Designing a minibinder against a DUF695 domain-containing protein

The target is a DUF695 domain-containing protein from Bacteroidales.

Target sequence: MVLTDKWFTTIASDDSGAVVIMNGRLDLEAFRLSGKLKHRIEIRLPYEADERGMPTREAERIIAQVDDLLRPKMERDKLAILTGNHLGGGVKYWVYYARTDRVFFERLNEALEPLPLLPLEFDNELDPAWDEYLDMLSMNPDEGEDEEDEEGDLTEE

Starting binder sequence: MLELDEPKNLNEAIDKLEELVPNPDILGIRIYRDEDGDAWYHFRYYDLDDDDDEDKEYELIVKKKN

In silico complex, binder last:
């Protein structure tokens, strides 16, 4: 299976009205259907935000450092695959699907060793069918555009 | 050699959890610093060796002793 680097980006709002920038990864169906990556691990990093909930320049730099260190370590051997991320409201999210959760946390600790300790938060759940990933995919505007806004007009048919 | 109760990083905090709970299913981790700058590792987990309580969620906080 070949891991590509194709993504969509969309903009949403959270419950407080803050802008959320969401990125979802495409072309992952073979990995999803393989059944090998069953652990959905969500990584959250609270960051210093401006009045719109977007990161300050300093926070952007930290977020980029985490992404640059973590993703190559996880994907080199397909221990885990980054499937999506989003940012807004003072929090950055990365979502990985992983083969094993225990080794994921060990490798994450190794990858982030060059950085000072960050106030990371993690949720780990079994999602063997990738239901949460599929829900995120439904937010892709190109696929929504296939369905079109006038679908809403379907009242539409 | 003296083993410290205080973890230096996430991996040591997980090791400490596993010393106390041999077969944990980690559900969540929160890392934060208190006002003194000391790190706290807050785990939520299922104990897979607990046959009586499949869905009982446990919590453990690992932190540096002052």
């Amino acid at each position: 299976m070949v891991l590509t680097d194709k993504w969509f980006t969309t903009i949403a709002s959270d419950d407080s009205g803050a802008v959320v920038i969401m990125n979802g990864r495409l072309d992952l169906e073979a990995f999803r259907l393989s059944g090998k990556l069953k652990h959905r691990i969500e990584i959250r990093l609270p960051y210093e935000a401006d009045e719109r909930g977007m990161p300050t320049r300093e926070a952007e730099r930290i977020i980029a450092q985490v992404d640059d260190l973590l993703r190559p370590k996880m994907e080199r051997d397909k221990l885990a695959i980054l499937t999506g991320n989003h940012l807004g409201g003072g929090v950055k999210y990365w979502v990985y699907y992983a083969r094993t959760d225990r080794v994921f946390f060990e490798r994450l600790n190794e990858a982030l060793e060059p950085l000072p300790l960050l106030p990371l938060e993690f949720d780990n759940e079994l999602d063997p069918a990738w239901d949460e990933y599929l829900d995120m995919l439904s937010m892709n505007p190109d696929e929504g555009e296939d369905e079109e806004d006038e679908e809403g007009d379907l009242t539409e048919e | 050699m003296l083993e410290l109760d205080e973890p230096k990083n996430l991996n040591e905090a997980i090791d400490k959890l596993e010393e106390l709970v041999p077969n944990p299913d980690i559900l969540g981790i929160r890392i934060y610093r208190d006002e003194d700058g000391d790190a706290w590792y807050h785990f939520r987990y299922y104990d897979l060796d607990d046959d009586d309580d499949e869905d009982k969620e446990y919590e453990l906080i690992v932190k540096k002793k002052n």

Every structure and outcome described here is computed, and none is measured.

Design 1. The substitution is I to L at position 14, in the binder's first helix, where I14 rests against the target's F105. Predicted binding is weaker, so the starting design remains the best so far. L14 only grazes F105, although binder L10 gains contact with target N109. In this setting, moving the side-chain branch probably loosens the fit against the ring.

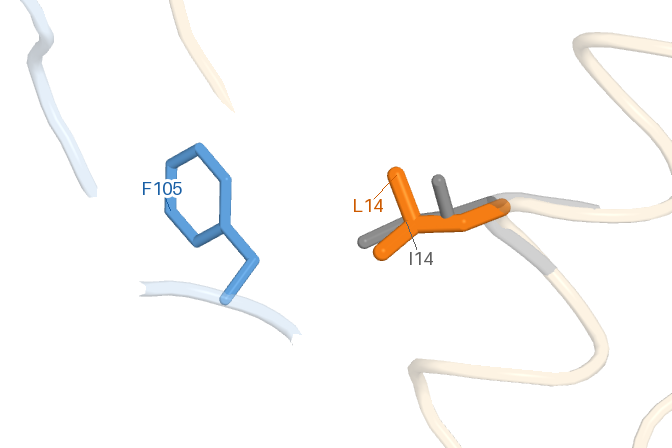
I to L at position 14, with the old side chain gray, the new one orange and target F105 blue. Each close-up shows one of several predicted models, with close polar atoms joined by dashes; some don't hold up in repeat predictions, and the text doesn't count them.

Design 2. Three substitutions come together: N to H at position 11, I to T at 29 and R to Q at 33. N11 touches target N109, I29 lies against F105 and F122, and R33 meets L117. Computed binding goes down sharply, and the binder cannot be placed reliably. A small polar threonine may suit those aromatic rings poorly, but its effect is not isolated.

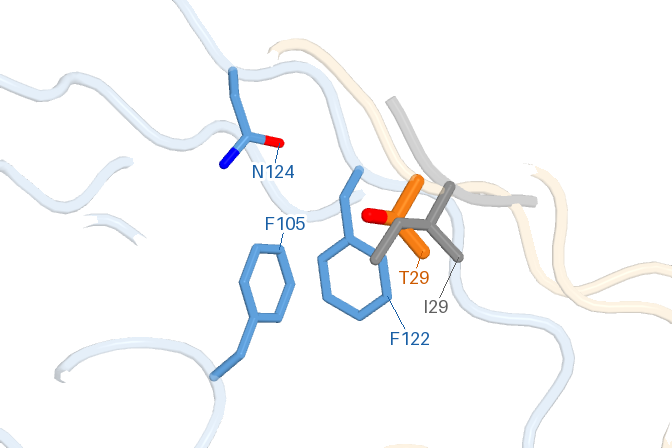
I to T at position 29, with target F105, F122 and N124.

Design 3. A to G at position 39 alters a second-strand residue that just brushes target L117. This is a much poorer predicted binder, with no dependable pose. So slight a contact does not explain the loss; glycine's flexibility may destabilize the strand.

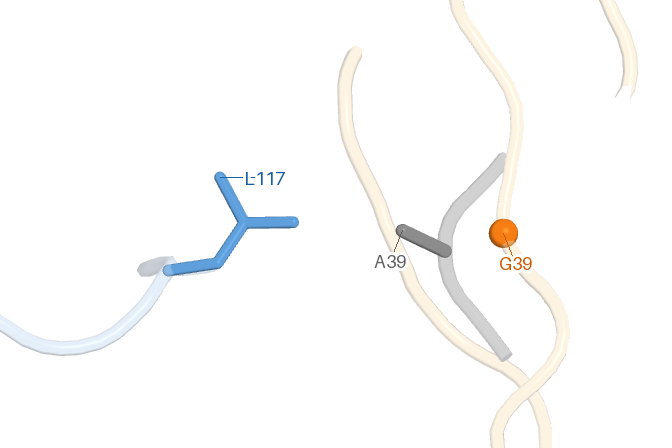
A to G at position 39, with target L117.

Design 4. The substitution is I to F at position 31, in the first strand. I31 nestles against target L117, P119 and L120, and its backbone hydrogen-bonds to that of L120. The modelled interaction gets far weaker and its geometry is uncertain. A rigid ring may fit this site badly.

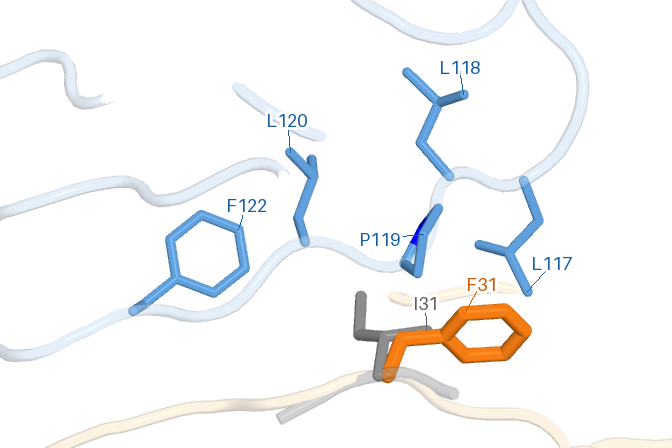
I to F at position 31, overlaid on the earlier pose, with target L117 through L120 and F122.

Design 5. L to W at position 10 enlarges a first-helix residue that touches target F122 and hydrogen-bonds through its backbone to N109. The design is predicted to bind worse. Its contacts cannot be read reliably, but the indole is plausibly too bulky for leucine's place.

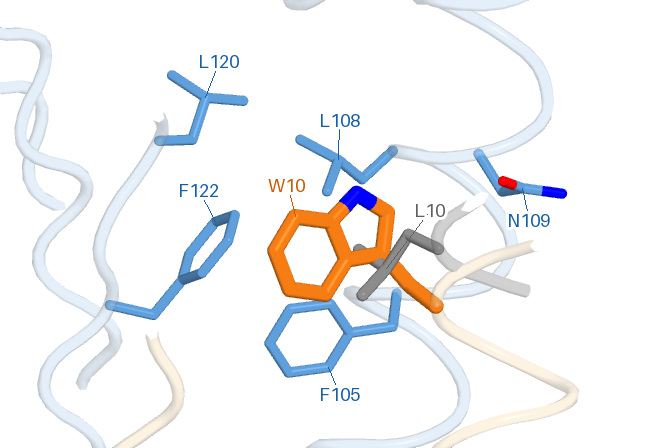
L to W at position 10, with target F105, L108, N109, L120 and F122.

Design 6. Here L to Y at position 10 joins D to Y at 25 and G to S at 28. L10 contacts target N109 and F122, D25 sits near the similarly charged D101, and G28 skims F122 and D123. Computed binding goes down, with no trustworthy placement. Any relief of charge repulsion may be outweighed by the added bulk.

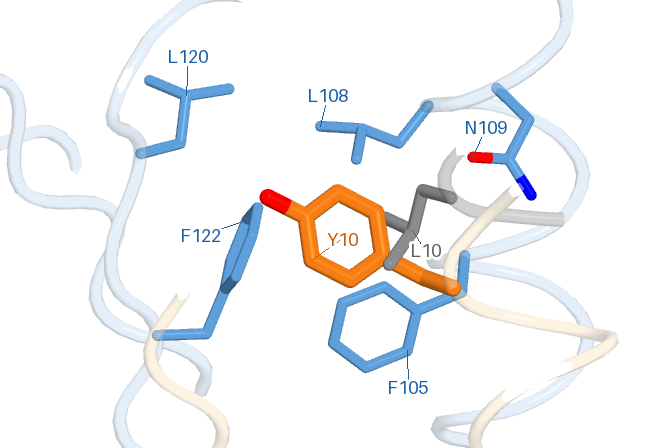
L to Y at position 10, with target F105, L108, N109, L120 and F122.

Design 7. Y to L at position 41 replaces a second-strand ring that leans on target L117. Predicted binding is much weaker, and the arrangement of the complex is unclear. Leucine may lack the reach or flat surface needed to cover L117 or support the binder's fold.

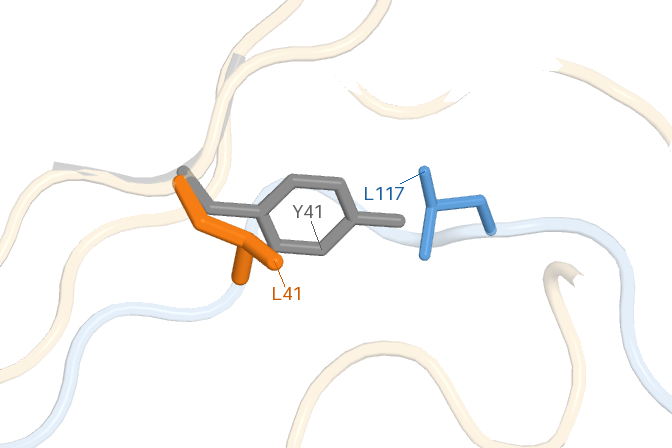
Y to L at position 41, with target L117.

Design 8. I to E at position 31 puts an acid where isoleucine meets target L117, P119 and L120. The design is predicted to bind far worse. No reliable pose emerges, but burying a charge among nonpolar side chains is likely to be costly.

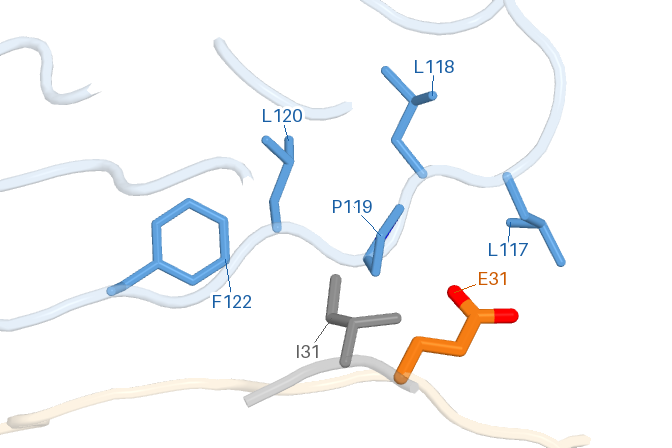
I to E at position 31, with target L117 through L120 and F122.

Design 9. The substitutions are N to S at position 9, I to L at 31 and R to Y at 44. N9 touches target N109, I31 sits by L117, P119 and L120, and R44 forms a salt bridge with D123. Computed binding falls steeply, leaving the contacts unresolved. Tyrosine cannot keep the salt bridge, though any of these changes could contribute.

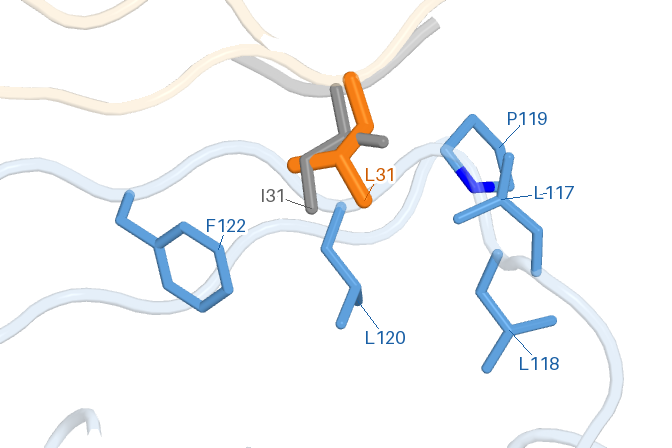
I to L at position 31, with target L117 through L120 and F122.

Design 10. I to M at position 31 brings a flexible, unbranched chain to the site against target L117, P119 and L120. The modelled interaction gets weaker, though by less than with phenylalanine or glutamate. The pose is again doubtful. Nonpolar character alone seems insufficient, suggesting that isoleucine's shape matters.

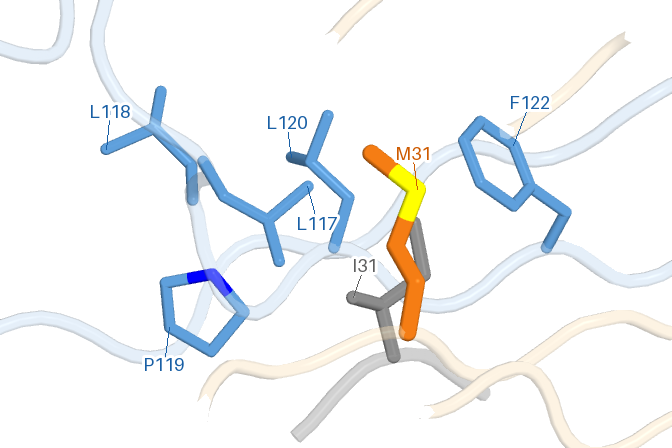
I to M at position 31, with target L117 through L120 and F122.

Design 11. L to F at position 10 comes with R to T at 30 and E to D at 54. L10 meets target N109 and F122, R30 lies along E121, and the binder's loop residue E54 has no lasting target contact. The result is a far poorer predicted binder that cannot be positioned with confidence. Crowding at 10 or losing the long basic chain at 30 could be responsible.

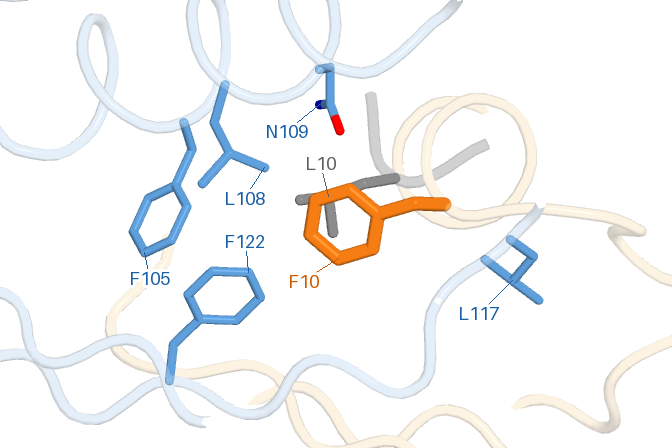
L to F at position 10, with target F105, L108, N109, L117 and F122.

Design 12. This design combines L to Y at position 27, I to L at 31 and R to K at 44. L27 pairs backbones with target N124, I31 does so with L120, and R44 bridges to D123. Predicted binding is far weaker, with no settled pose. Lysine keeps the charge, so shape or reach may be at fault, but the substitutions cannot be separated.

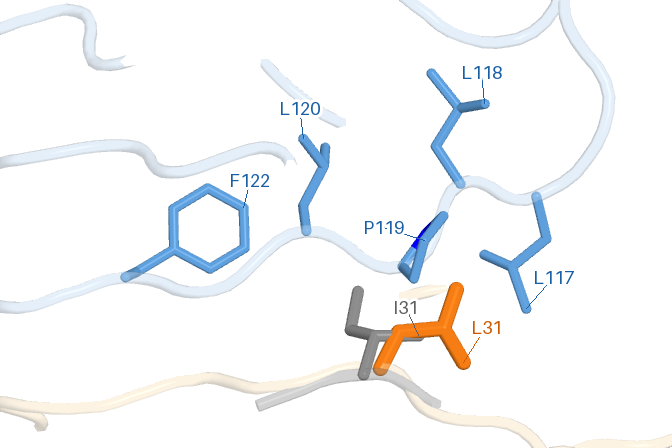
I to L at position 31, overlaid on the earlier pose, with target L117 through L120 and F122.

Design 13. L to Q at position 10 makes the residue beside target F122 and N109 polar. Computed binding goes down a long way, and the new contacts are uncertain. Taken with the tryptophan result, this suggests a need for a nonpolar side chain of moderate size.

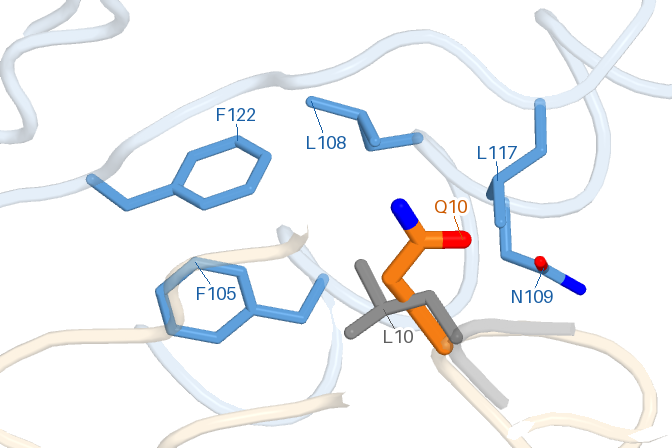
L to Q at position 10, overlaid on the earlier pose, with target F105, N109 and F122 among those drawn.

Design 14. N to Q at position 9 lengthens a loop residue that rests on target N109. The design is predicted to bind worse, and its placement is unreliable. The extra methylene may carry the amide out of position.

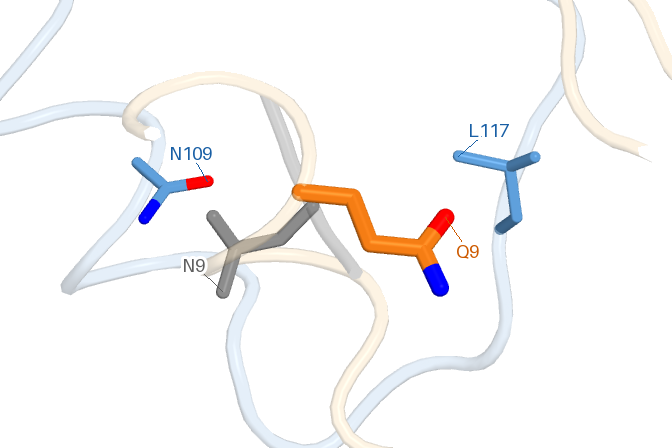
N to Q at position 9, with target N109 and L117.

Design 15. Y to K at position 58, again made on the starting design, changes a third-strand residue with no persistent target contact. The modelled interaction gets much stronger, and K58 is carried forward in the best design so far. K58 makes no steady contact either, while binder K64 takes over from R33 against target L117. These contacts do not explain the size of the gain; an indirect effect on the binder's fold or charge is possible.

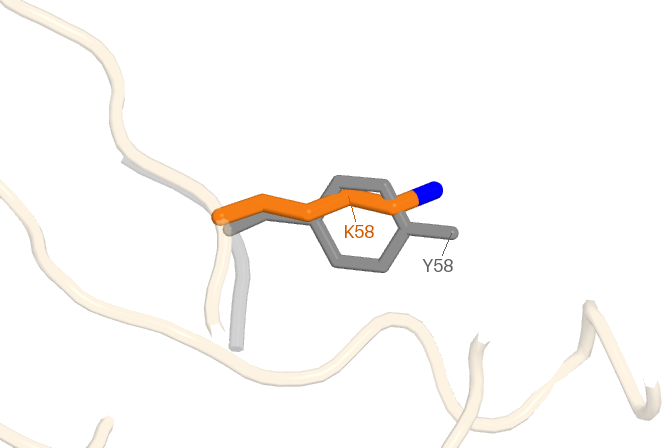
Y to K at position 58, with no target residue near enough to draw.

Design 16. The K58 design receives L to R at position 27, I to L at 29 and Y to F at 41. L27 pairs with the backbone of target N124, I29 contacts F105 and F122, and Y41 now only grazes L117. Predicted binding is much weaker than for the best design so far. R27 adds a hydrogen bond to the target's N124 backbone, L29 keeps the old contacts and F41 settles against L117, but binder L10 loses its backbone bond to target N109. That loss may signal a shifted helix, though no single substitution can be blamed.

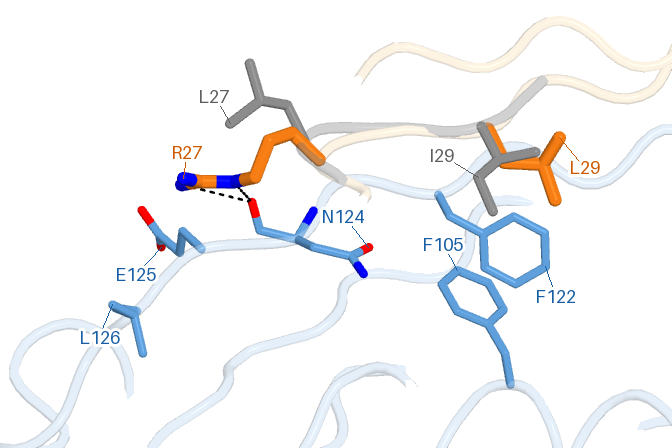
I to L at position 29 and L to R at 27, with target F105, F122 and N124 through L126.

Design 17. L to F at position 10, E to Q at 18 and R to F at 30 are made on the K58 design. There L10 touches target F105 and N109, E18 forms a salt bridge with R102, and R30 meets E121. Computed binding drops greatly, and no pose is dependable. Removing charges that complement the target may hurt, as may a ring at 10.

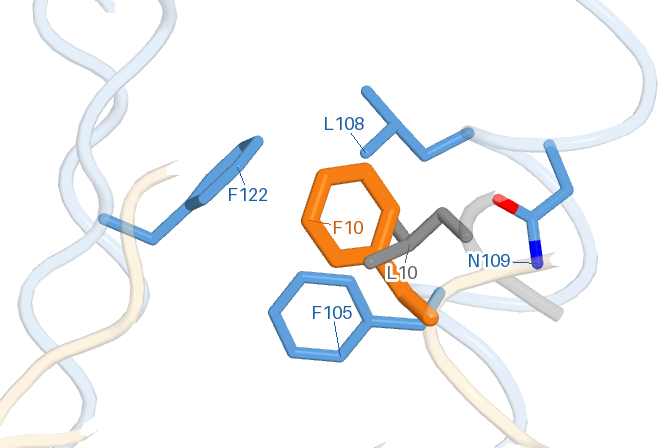
L to F at position 10, with target F105, L108, N109 and F122.

Design 18. The substitutions are N to E at position 11, E to I at 18 and I to V at 31. N11 touches target E106 and N109, E18 pairs with R102, and I31 rests on L117. The design is predicted to bind much worse, with unresolved contacts. Possible causes include repulsion from target E106, the missing salt bridge and valine's shorter reach.

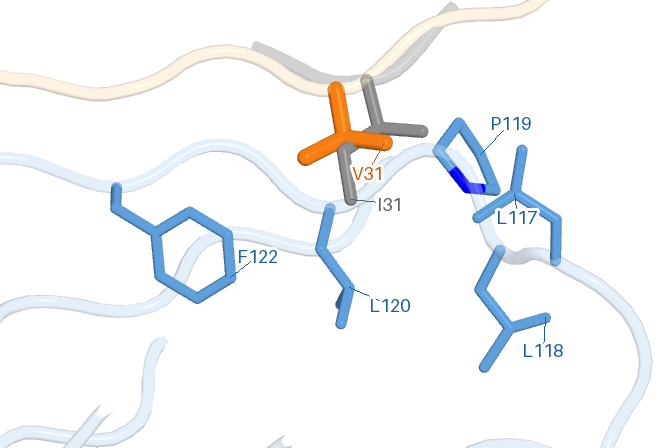
I to V at position 31, with target L117 through L120 and F122.

Design 19. The K58 design takes N to D at position 9, I to L at 14 and R to K at 30. The old residues touch target N109, F105 and E121, respectively. Predicted binding is stronger, and all three are kept. D9 adds a hydrogen bond to target N109, L14 lies against both R102 and F105, and K30 stays on E121. Binder N11 gains a hydrogen bond to target R102 and leaves E106, while binder I26 loses its backbone bond to target N124. A closer fit to the target helix may explain the gain. Since L14 alone weakens predicted binding in design 1, either its effect depends on context or its companions outweigh it.

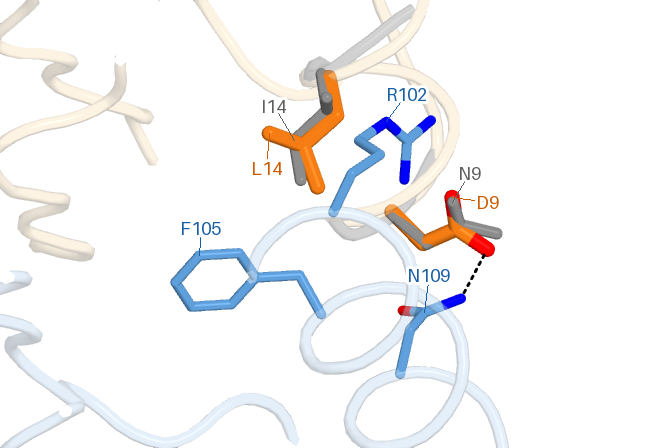
I to L at position 14 and N to D at 9, with target R102, F105 and N109.

Design 19 is the best overall and a far better predicted binder than the start, with a confidently modelled interface. It carries N to D at position 9, I to L at 14, R to K at 30 and Y to K at 58.

Final binder sequence: MLELDEPKDLNEALDKLEELVPNPDILGIKIYRDEDGDAWYHFRYYDLDDDDDEDKEKELIVKKKN

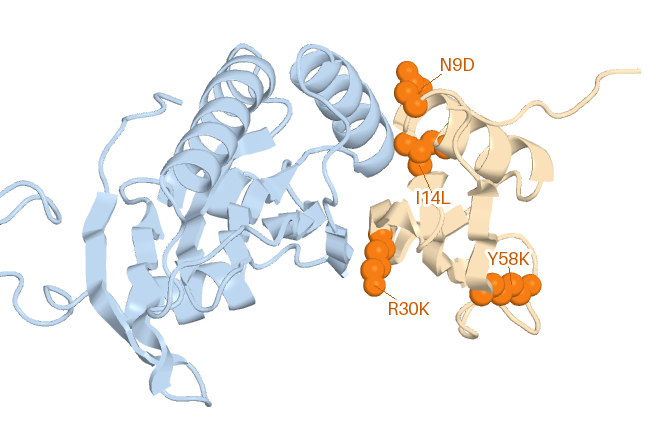
The final complex, with the target pale blue, the binder pale orange and the substituted side chains as orange spheres.

The predictions favor a binder strand whose positions 27, 29 and 31 pair backbones with target N124, F122 and L120. They favor isoleucine at 31, against target L117, where every design with a replacement fares worse. Isoleucine also serves at 29, against target F105 and F122, although that position is never varied alone. Basic side chains at 30 and 44 complement target E121 and D123.

Along the target helix, the favored binder places medium-sized nonpolar residues at 10 and 14 against F105, short polar residues at 9 and 11 by N109, and acids at 15 and 18 in salt bridges with R102. Away from direct contact, lysine is strongly favored over tyrosine at binder position 58.

The predictions argue against aromatic or polar side chains at binder positions 10 and 31, glutamine at 9, glycine at 39 and leucine at 41. Even exchanges between isoleucine and leucine call for care, because this target appears to select for shape as well as nonpolar character.